# Mutating a minibinder against an Opitutaceae histidine kinase

The target was a histidine kinase from unclassified Opitutaceae, possibly a single domain of it.

Target sequence: MQPISVLIVDDHQLMLEGIASLLLSTPDIRLVARAQNARDALELIKTHRPDVVVADLSMPGVSGLDLIQQIKGLGLPSRVVMLTMHRTRLTVHEAFSVGAEAFVLKSDAFEDLIDIIRRVHAGESKLTSKGLPPFEASIASTLSPREKDVLEGIAAGLSNKEISRRLAISSKTVETHRSRIMQKLNVTKATELVREAMRAGLGNFDTTPPFTVNPPPDEQKRG

Starting binder: ERLEDLSDRELRRLLRRVYKKALRLYERQRKNGGASRRTRRRIRRYERLFRRYARRLARRRRRR

Co-folded model of the target and the binder:
């Protein structure tokens, strides 16, 4: 039986070593490479053509979501398992919508990761580790483009006034979007919303262009 | 030396415990924007332990 070739990506050496030791605990997995950033990972994926890539969601600069998009956009055959520190329904849906096959909490990795790698290699998708909710396609699909823009501002730590100025909408409109986002993500406190958005890695604005672009003209409010 | 005295089952249990502690250190490092000198030393110690574990498992695979 040929072992499953795996490449791991995490910007912290401690996590790379920990995940590597777990993967090597079973003979049916072969760790072919490891990387500390998405750029290096992509080159190694092209070279090694691993069966499965295990990638950290929250890398500085180029995120795990961006890496998935590049793998799939280049037509590379590797299947992707995402790792995360924290539960969030938003990031689970986004990972699957860009093509990840599975989503695993790092706290679940010792118990669940090997089985999930095997199942992903066998062709299964939309898998989550024990500590995460099952995939719910309808939840994330209900966030409007404006709600996503507001959520990104929240993840960056922006106040309602700052979000209002950046998106060129009223503070009242920002409050409305925050309320709708909270309802859709099933959170009841604003501090929970901020924490969940930050844990999902949405708050990296230091490399992002300003949000001065008007929304698409497909939503008409005149009426 | 102590790792080499452990059965595979005992070693896996130890490394599960070590992994959980390493995860807490990783979380602390992210939260604080960096780690203290003491925390960095602890991190390097866990990295070495993981590498020793991996080398032991690689040797056992080759002996089959």
């Amino acid at each position: 039986m040929q072992p499953i070739s795996v490449l791991i990506v995490d910007d912290h050496q401690l996590m790379l070593e920990g995940i590597a030791s777990l993967l090597l605990s079973t003979p049916d997995i072969r760790l072919v490479a490891r990387a500390q950033n998405a750029r290096d990972a992509l080159e190694l994926i092209k070279t090694h053509r691993p069966d499965v890539v295990v990638a950290d969601l929250s890398m500085p600069g180029v995120s795990g979501l961006d890496l998935i998009q590049q793998i799939k956009g280049l037509g590379l055959p590797s299947r992707v398992v995402m790792l995360t520190m924290h539960r969030t329904r938003l990031t689970v849906h986004e990972a699957f919508s860009v093509g990840a096959e599975a989503f695993v909490l790092k706290s679940d990795a010792f118990e669940d990761l090997i089985d999930i790698i095997r199942r992903v290699h066998a062709g299964e998708s939309k898998l989550t580790s024990k500590g995460l909710p099952p995939f719910e396609a309808s939840i994330a699909s209900t966030l409007s483009p404006r709600e996503k823009d507001v959520l990104e501002g929240i993840a960056a730590g922006l106040s309602n006034k700052e979000i209002s100025r950046r998106l060129a909408i009223s503070s009242k409109t920002v409050e409305t979007h925050r309320s709708r986002i909270m309802q859709k993500l099933n959170v009841t406190k604003a501090t929970e919303l901020v924490r969940e958005a930050m844990r999902a890695g949405l708050g990296n604005f230091d490399t992002t262009p300003p949000f001065t672009v008007n929304p698409p003209p497909d939503e008409q409010k005149r009426g | 030396e102590r790792l080499e005295d452990l059965s595979d089952r005992e070693l896996r249990r130890l490394l599960r415990r070590v992994y959980k502690k390493a995860l807490r250190l990783y979380e602390r490092q992210r939260k604080n924007g960096g780690a203290s000198r003491r925390t960095r030393r602890r991190i390097r110690r866990y990295e070495r332990l993981f590498r020793r574990y991996a080398r032991r498992l690689a040797r056992r695979r080759r002996r089959r």

All structures and binding effects here are computational predictions; none was measured experimentally.

## Round 1: arginine 16 to glutamate, glutamate 27 to aspartate, glutamine 29 to asparagine

These mutations in the binder's first helix were predicted to leave binding essentially unchanged, so the starting design remained the parent. Glu16 kept contact with target Phe110 but replaced a salt bridge to target Glu111 with a like-charge pairing, suggesting the bridge was dispensable. Asp27 still met target Met85, while Asn29 lost a marginal contact.

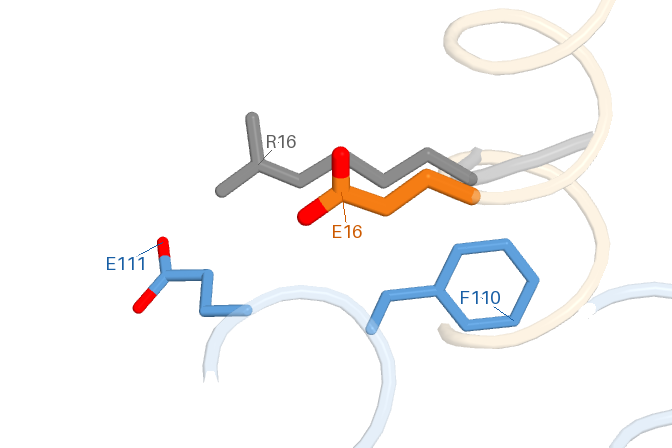
Arginine 16 to glutamate beside target Phe110 and Glu111, with the old side chain gray, the new orange and target residues blue. Throughout, dashed lines are the polar contacts of just the one model drawn; the text follows the consensus of the predictions, so the two can differ.

## Round 2: glutamate 47 to alanine, phenylalanine 50 to methionine, arginine 61 to tryptophan

Predicted binding hardly moved with these second-helix mutations, and the parent stayed. Ala47 and Met50 gave up target Leu14 but still touched Glu17. Trp61 traded arginine's hydrogen bonds to the backbone of target Leu24, Thr26 and Ile29 for bonding to that of Ser25.

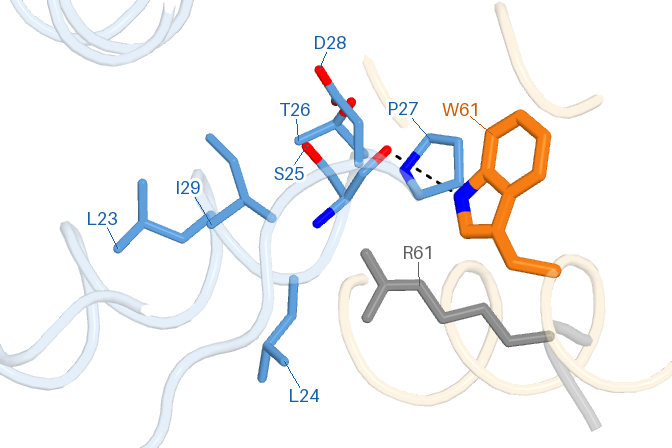
Arginine 61 to tryptophan near target Leu24 through Ile29.

## Round 3: tyrosine 19 to threonine, tyrosine 26 to serine, tyrosine 46 to leucine

This combination was predicted to diminish binding sharply and was discarded. Tyr19 had lain against target Gly18, Ile19 and Phe110, and Tyr26 against His12, Met15 and Met85; both hydrogen-bonded to target Lys106. Tyr46 had only grazed target Leu14. The variant could not be placed reliably, perhaps because so much aromatic surface disappeared at once.

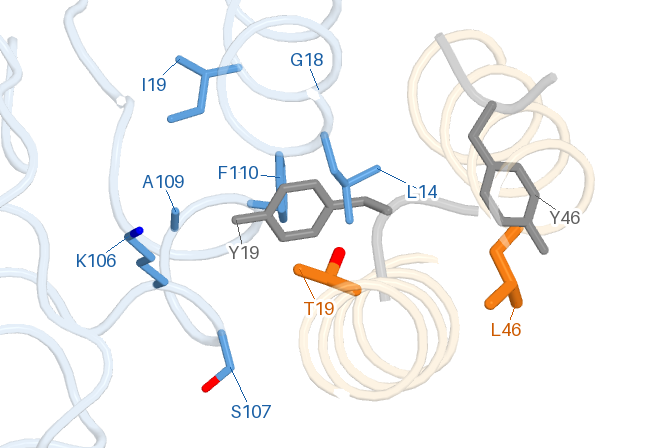
Tyrosine 19 to threonine and tyrosine 46 to leucine, with target Leu14, Gly18, Lys106 and Phe110.

## Round 4: lysine 20 to histidine

Histidine was predicted to boost binding, making this variant the parent. On the first helix, Lys20 had lacked a lasting partner, whereas His20 brushed target Ser107, Phe110 and Glu111. Binder Leu15 also gained contact with target Ser21. Such light contacts did not clearly explain the gain.

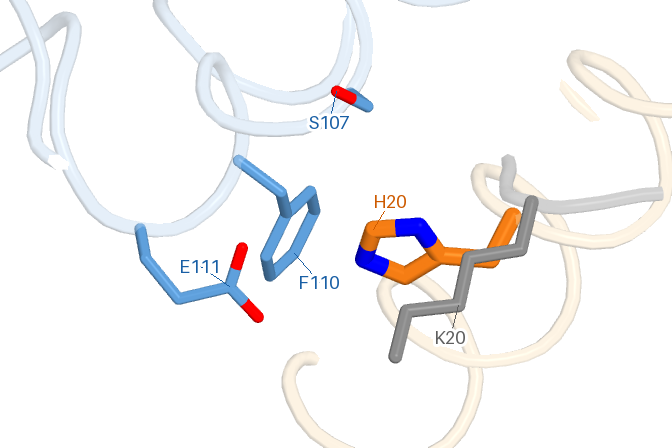
Lysine 20 to histidine beside target Ser107, Phe110 and Glu111.

## Round 5: tyrosine 19 to phenylalanine

This mutation was predicted to diminish binding greatly and was rejected. It removed only the hydroxyl, yet no dependable binding arrangement emerged. Tyr19's hydrogen bond to the backbone of target Lys106 probably fixed the ring in place among target Met15, Gly18, Ile19 and Phe110.

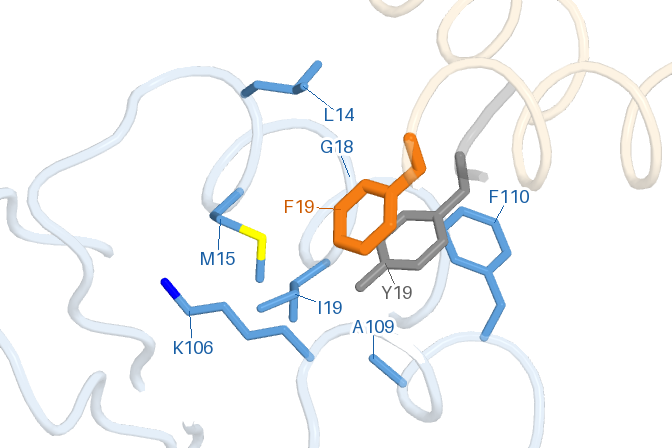
Tyrosine 19 to phenylalanine amid target Met15, Gly18, Ile19, Lys106 and Phe110.

## Round 6: alanine 22 to isoleucine, phenylalanine 50 to glutamine, alanine 54 to methionine

A large drop in predicted binding ruled out this trio. Ile22 added target Met15 to its Leu14 contact, and Met54 settled against target Ser21. Gln50, however, kept only target Glu17, losing Leu14, Gly18 and Ser21. Polarity at position 50 may have hurt, though crowding by the enlarged residues was also possible.

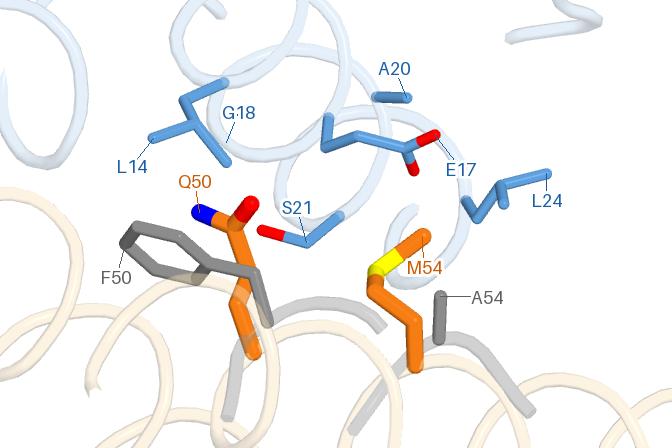
Phenylalanine 50 to glutamine and alanine 54 to methionine near target Leu14, Glu17 and Ser21, with the old binder overlaid on the new pose.

## Round 7: phenylalanine 50 to histidine

Histidine here was predicted to diminish binding severely, so Phe50 stayed. The new ring reached target Leu14 and Glu17 but not Gly18, and the backbone hydrogen bond to Ser21 vanished. Glycine leaves a flat patch on the target helix, which probably suited a nonpolar cover better than a polar ring.

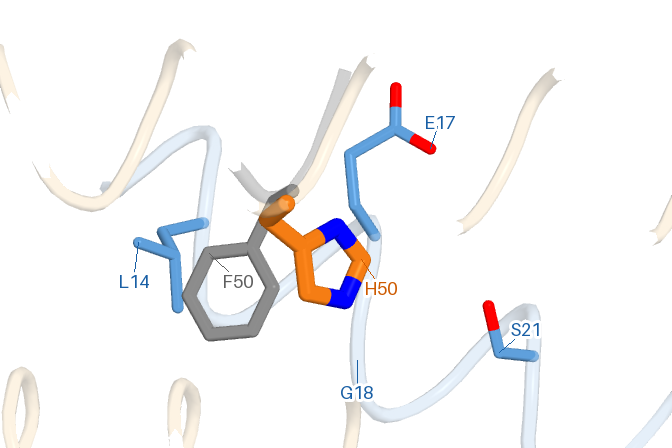
Phenylalanine 50 to histidine near target Leu14, Glu17, Gly18 and Ser21, with the old binder overlaid on the new pose.

## Round 8: arginine 30 to tyrosine

No appreciable change in binding was predicted, and the parent kept its first-helix arginine. Arg30 had skimmed target Ser58 and Met85, while Tyr30 rested against His86. Exchanging contacts along these target loops apparently offered little.

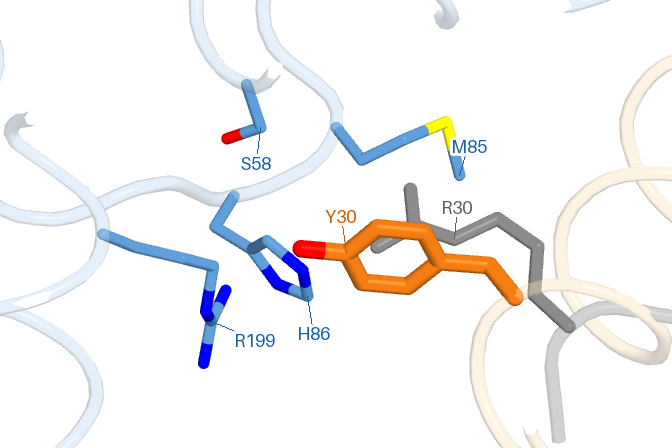
Arginine 30 to tyrosine near target Ser58, Met85 and His86.

## Round 9: arginine 16 to tyrosine, phenylalanine 50 to methionine

Together, these were predicted to diminish binding substantially and were dropped. Tyr16 retained target Phe110 but lost the Glu111 salt bridge; Met50 retained target Glu17 and Gly18 but lost Leu14. Earlier rounds had tolerated both Met50 and loss of that bridge, so tyrosine's bulky ring was a plausible but unproven cause.

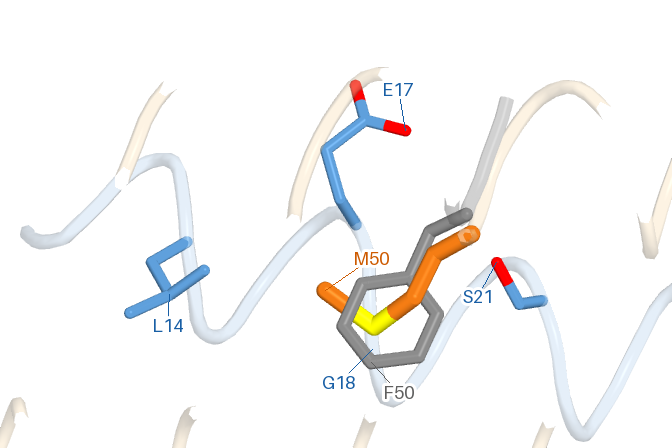
Phenylalanine 50 to methionine near target Leu14, Glu17 and Gly18, with the old binder overlaid on the new pose.

## Round 10: tyrosine 26 to valine, isoleucine 43 to alanine

This pair was predicted to boost binding and was carried forward. Val26 lost hydrogen bonds to target His12 and Lys106, but still touched His12, Met15 and Met85 and added Leu14. Across on the second helix, Ala43 largely withdrew from target Leu14. Binder Arg30 gained a salt bridge to target Asp11, so the smaller side chains may have allowed a closer fit.

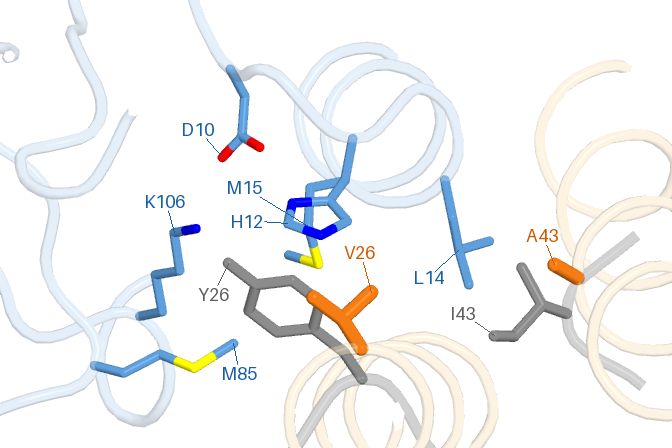
Tyrosine 26 to valine and isoleucine 43 to alanine around target His12, Leu14, Met15 and Met85.

## Round 11: arginine 16 to phenylalanine, arginine 61 to isoleucine

Predicted binding fell steeply, leaving the parent in place. Phe16 abandoned target Phe110 and Glu111 for Lys106 and Ser107. Ile61 touched target Ser25 but lost Pro27 and the hydrogen bond to Ile29's backbone. An aromatic residue at 16 had again accompanied a large loss, though again with another mutation present.

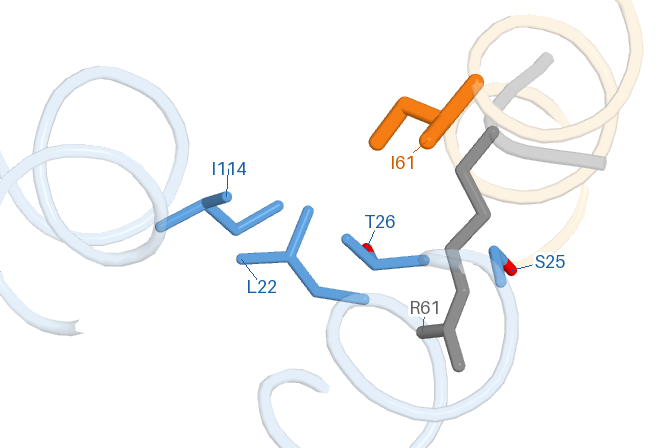
Arginine 61 to isoleucine near target Leu22, Ser25 and Thr26, with the old binder overlaid on the new pose.

## Round 12: tyrosine 46 to glutamine, arginine 51 to leucine

These second-helix mutations were predicted to diminish binding and were not kept. Gln46 loosened tyrosine's contact with target Leu14, and uncharged Leu51 could not replace the salt bridge to target Glu17. Binder Arg30 also lost its bridges to target Asp11 and Asp56. Weaker charge pairing may have contributed.

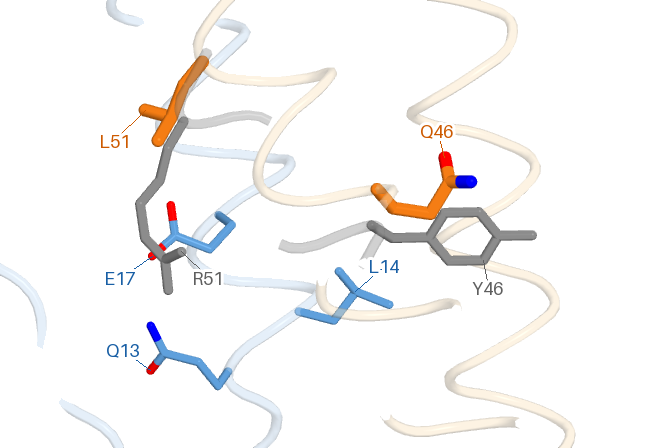
Arginine 51 to leucine and tyrosine 46 to glutamine beside target Gln13, Leu14 and Glu17.

## Round 13: phenylalanine 50 to isoleucine

Isoleucine left predicted binding about level, and the parent was retained. Ile50 lost target Leu14 and Ser21 but still covered Glu17 and Gly18. Set against glutamine and histidine, this suggested that nonpolar coverage mattered more than aromaticity.

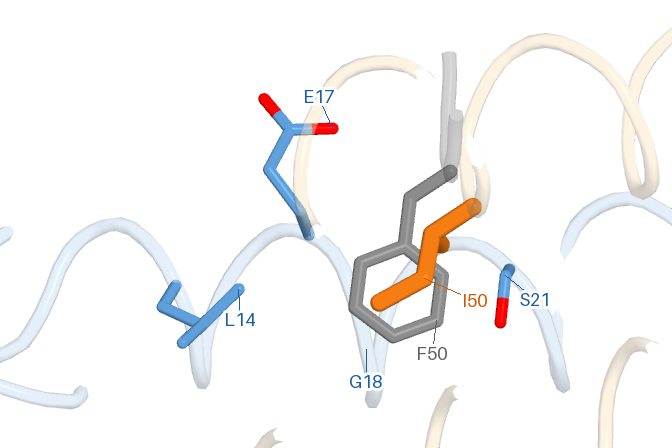
Phenylalanine 50 to isoleucine beside target Leu14, Glu17, Gly18 and Ser21.

## Round 14: arginine 16 to glycine, leucine 23 to valine

The two first-helix mutations were predicted to diminish binding markedly and were set aside. Arg16 had engaged target Phe110 and Glu111, and Leu23 had reached Met15, Met85, Lys106 and Ser107. The variant's position on the target was uncertain. Glycine removes the side chain and tends to destabilize helices, offering one possible explanation.

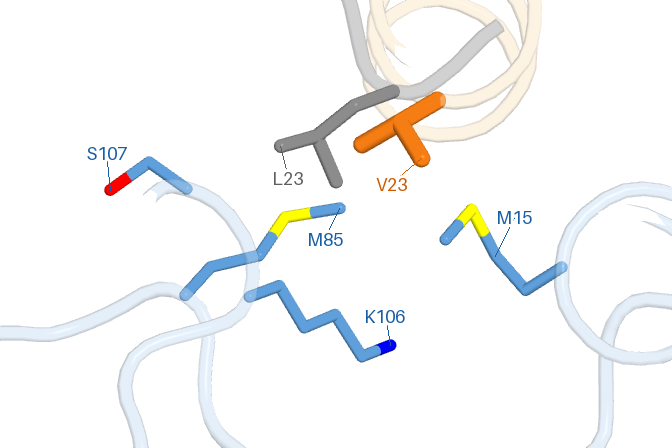
Leucine 23 to valine near target Met15, Met85, Lys106 and Ser107, with the variant overlaid on the earlier design's pose.

## Round 15: leucine 23 to valine, glutamate 47 to alanine, phenylalanine 50 to methionine

These three were predicted to boost binding and produced a new parent. Val23 kept target Met15 and Lys106 but released Met85 and Ser107. Ala47 removed a negative charge beside target Glu17, and Met50 covered Glu17 and Gly18. Meanwhile, binder Tyr19 gained target Ile19 and Leu22, perhaps by seating more deeply. No mutation could be credited alone, but tolerance of Val23 cast suspicion on Gly16 in round 14.

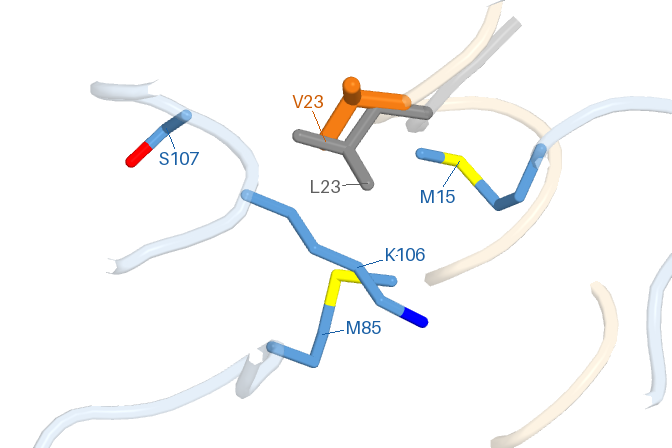
Leucine 23 to valine beside target Met15, Met85, Lys106 and Ser107.

## Round 16: tyrosine 19 to valine

Valine was predicted to diminish binding drastically and was rejected. Tyr19 had spanned target Met15, Gly18, Ile19, Leu22 and Phe110 while hydrogen-bonding to the Lys106 backbone. Val19 made no persistent contact, probably being too short for this pocket, and it lacked the hydroxyl.

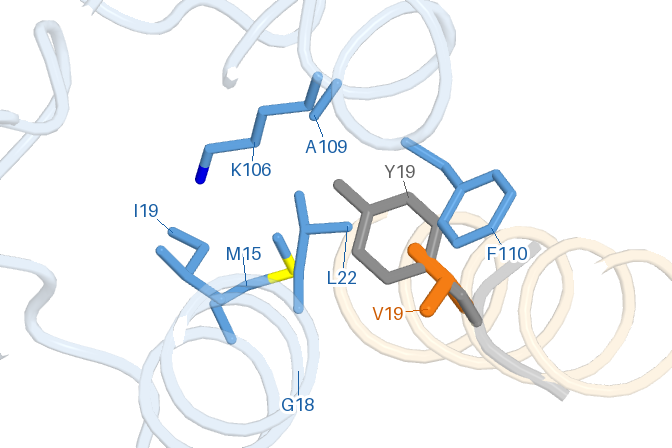
Tyrosine 19 to valine among target Met15, Gly18, Ile19, Leu22, Lys106 and Phe110.

## The final design and the target's preferences

The best design came from round 15 and carried His20, Val23, Val26, Ala43, Ala47 and Met50. It was predicted to bind far better than the starting binder, through a confidently modelled interface.

Final binder: ERLEDLSDRELRRLLRRVYHKAVRLVERQRKNGGASRRTRRRARRYARLMRRYARRLARRRRRR

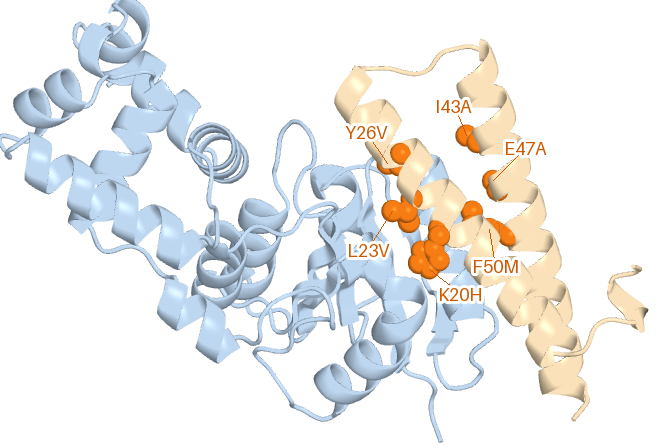
The whole final complex, with the target pale blue, the binder pale orange and side chains differing from the start as orange spheres.

Above all, the predictions favored binder Tyr19, with its ring between target Gly18 and Phe110 and its hydroxyl reaching the Lys106 backbone. They also favored a nonpolar residue at 50 over target Glu17 and Gly18, whether phenylalanine, isoleucine or methionine. Compact residues at binder positions 23, 26, 43 and 47 did well in combination, and histidine beat lysine at 20.

Around this core, the preferred design paired binder Arg16 with target Glu111, Arg30 with Asp11 and Asp56, and Arg51 with Glu17, although not every bridge appeared essential. The predictions argued against replacing Tyr19 or making position 50 polar and, less conclusively, against glycine or aromatic residues at 16.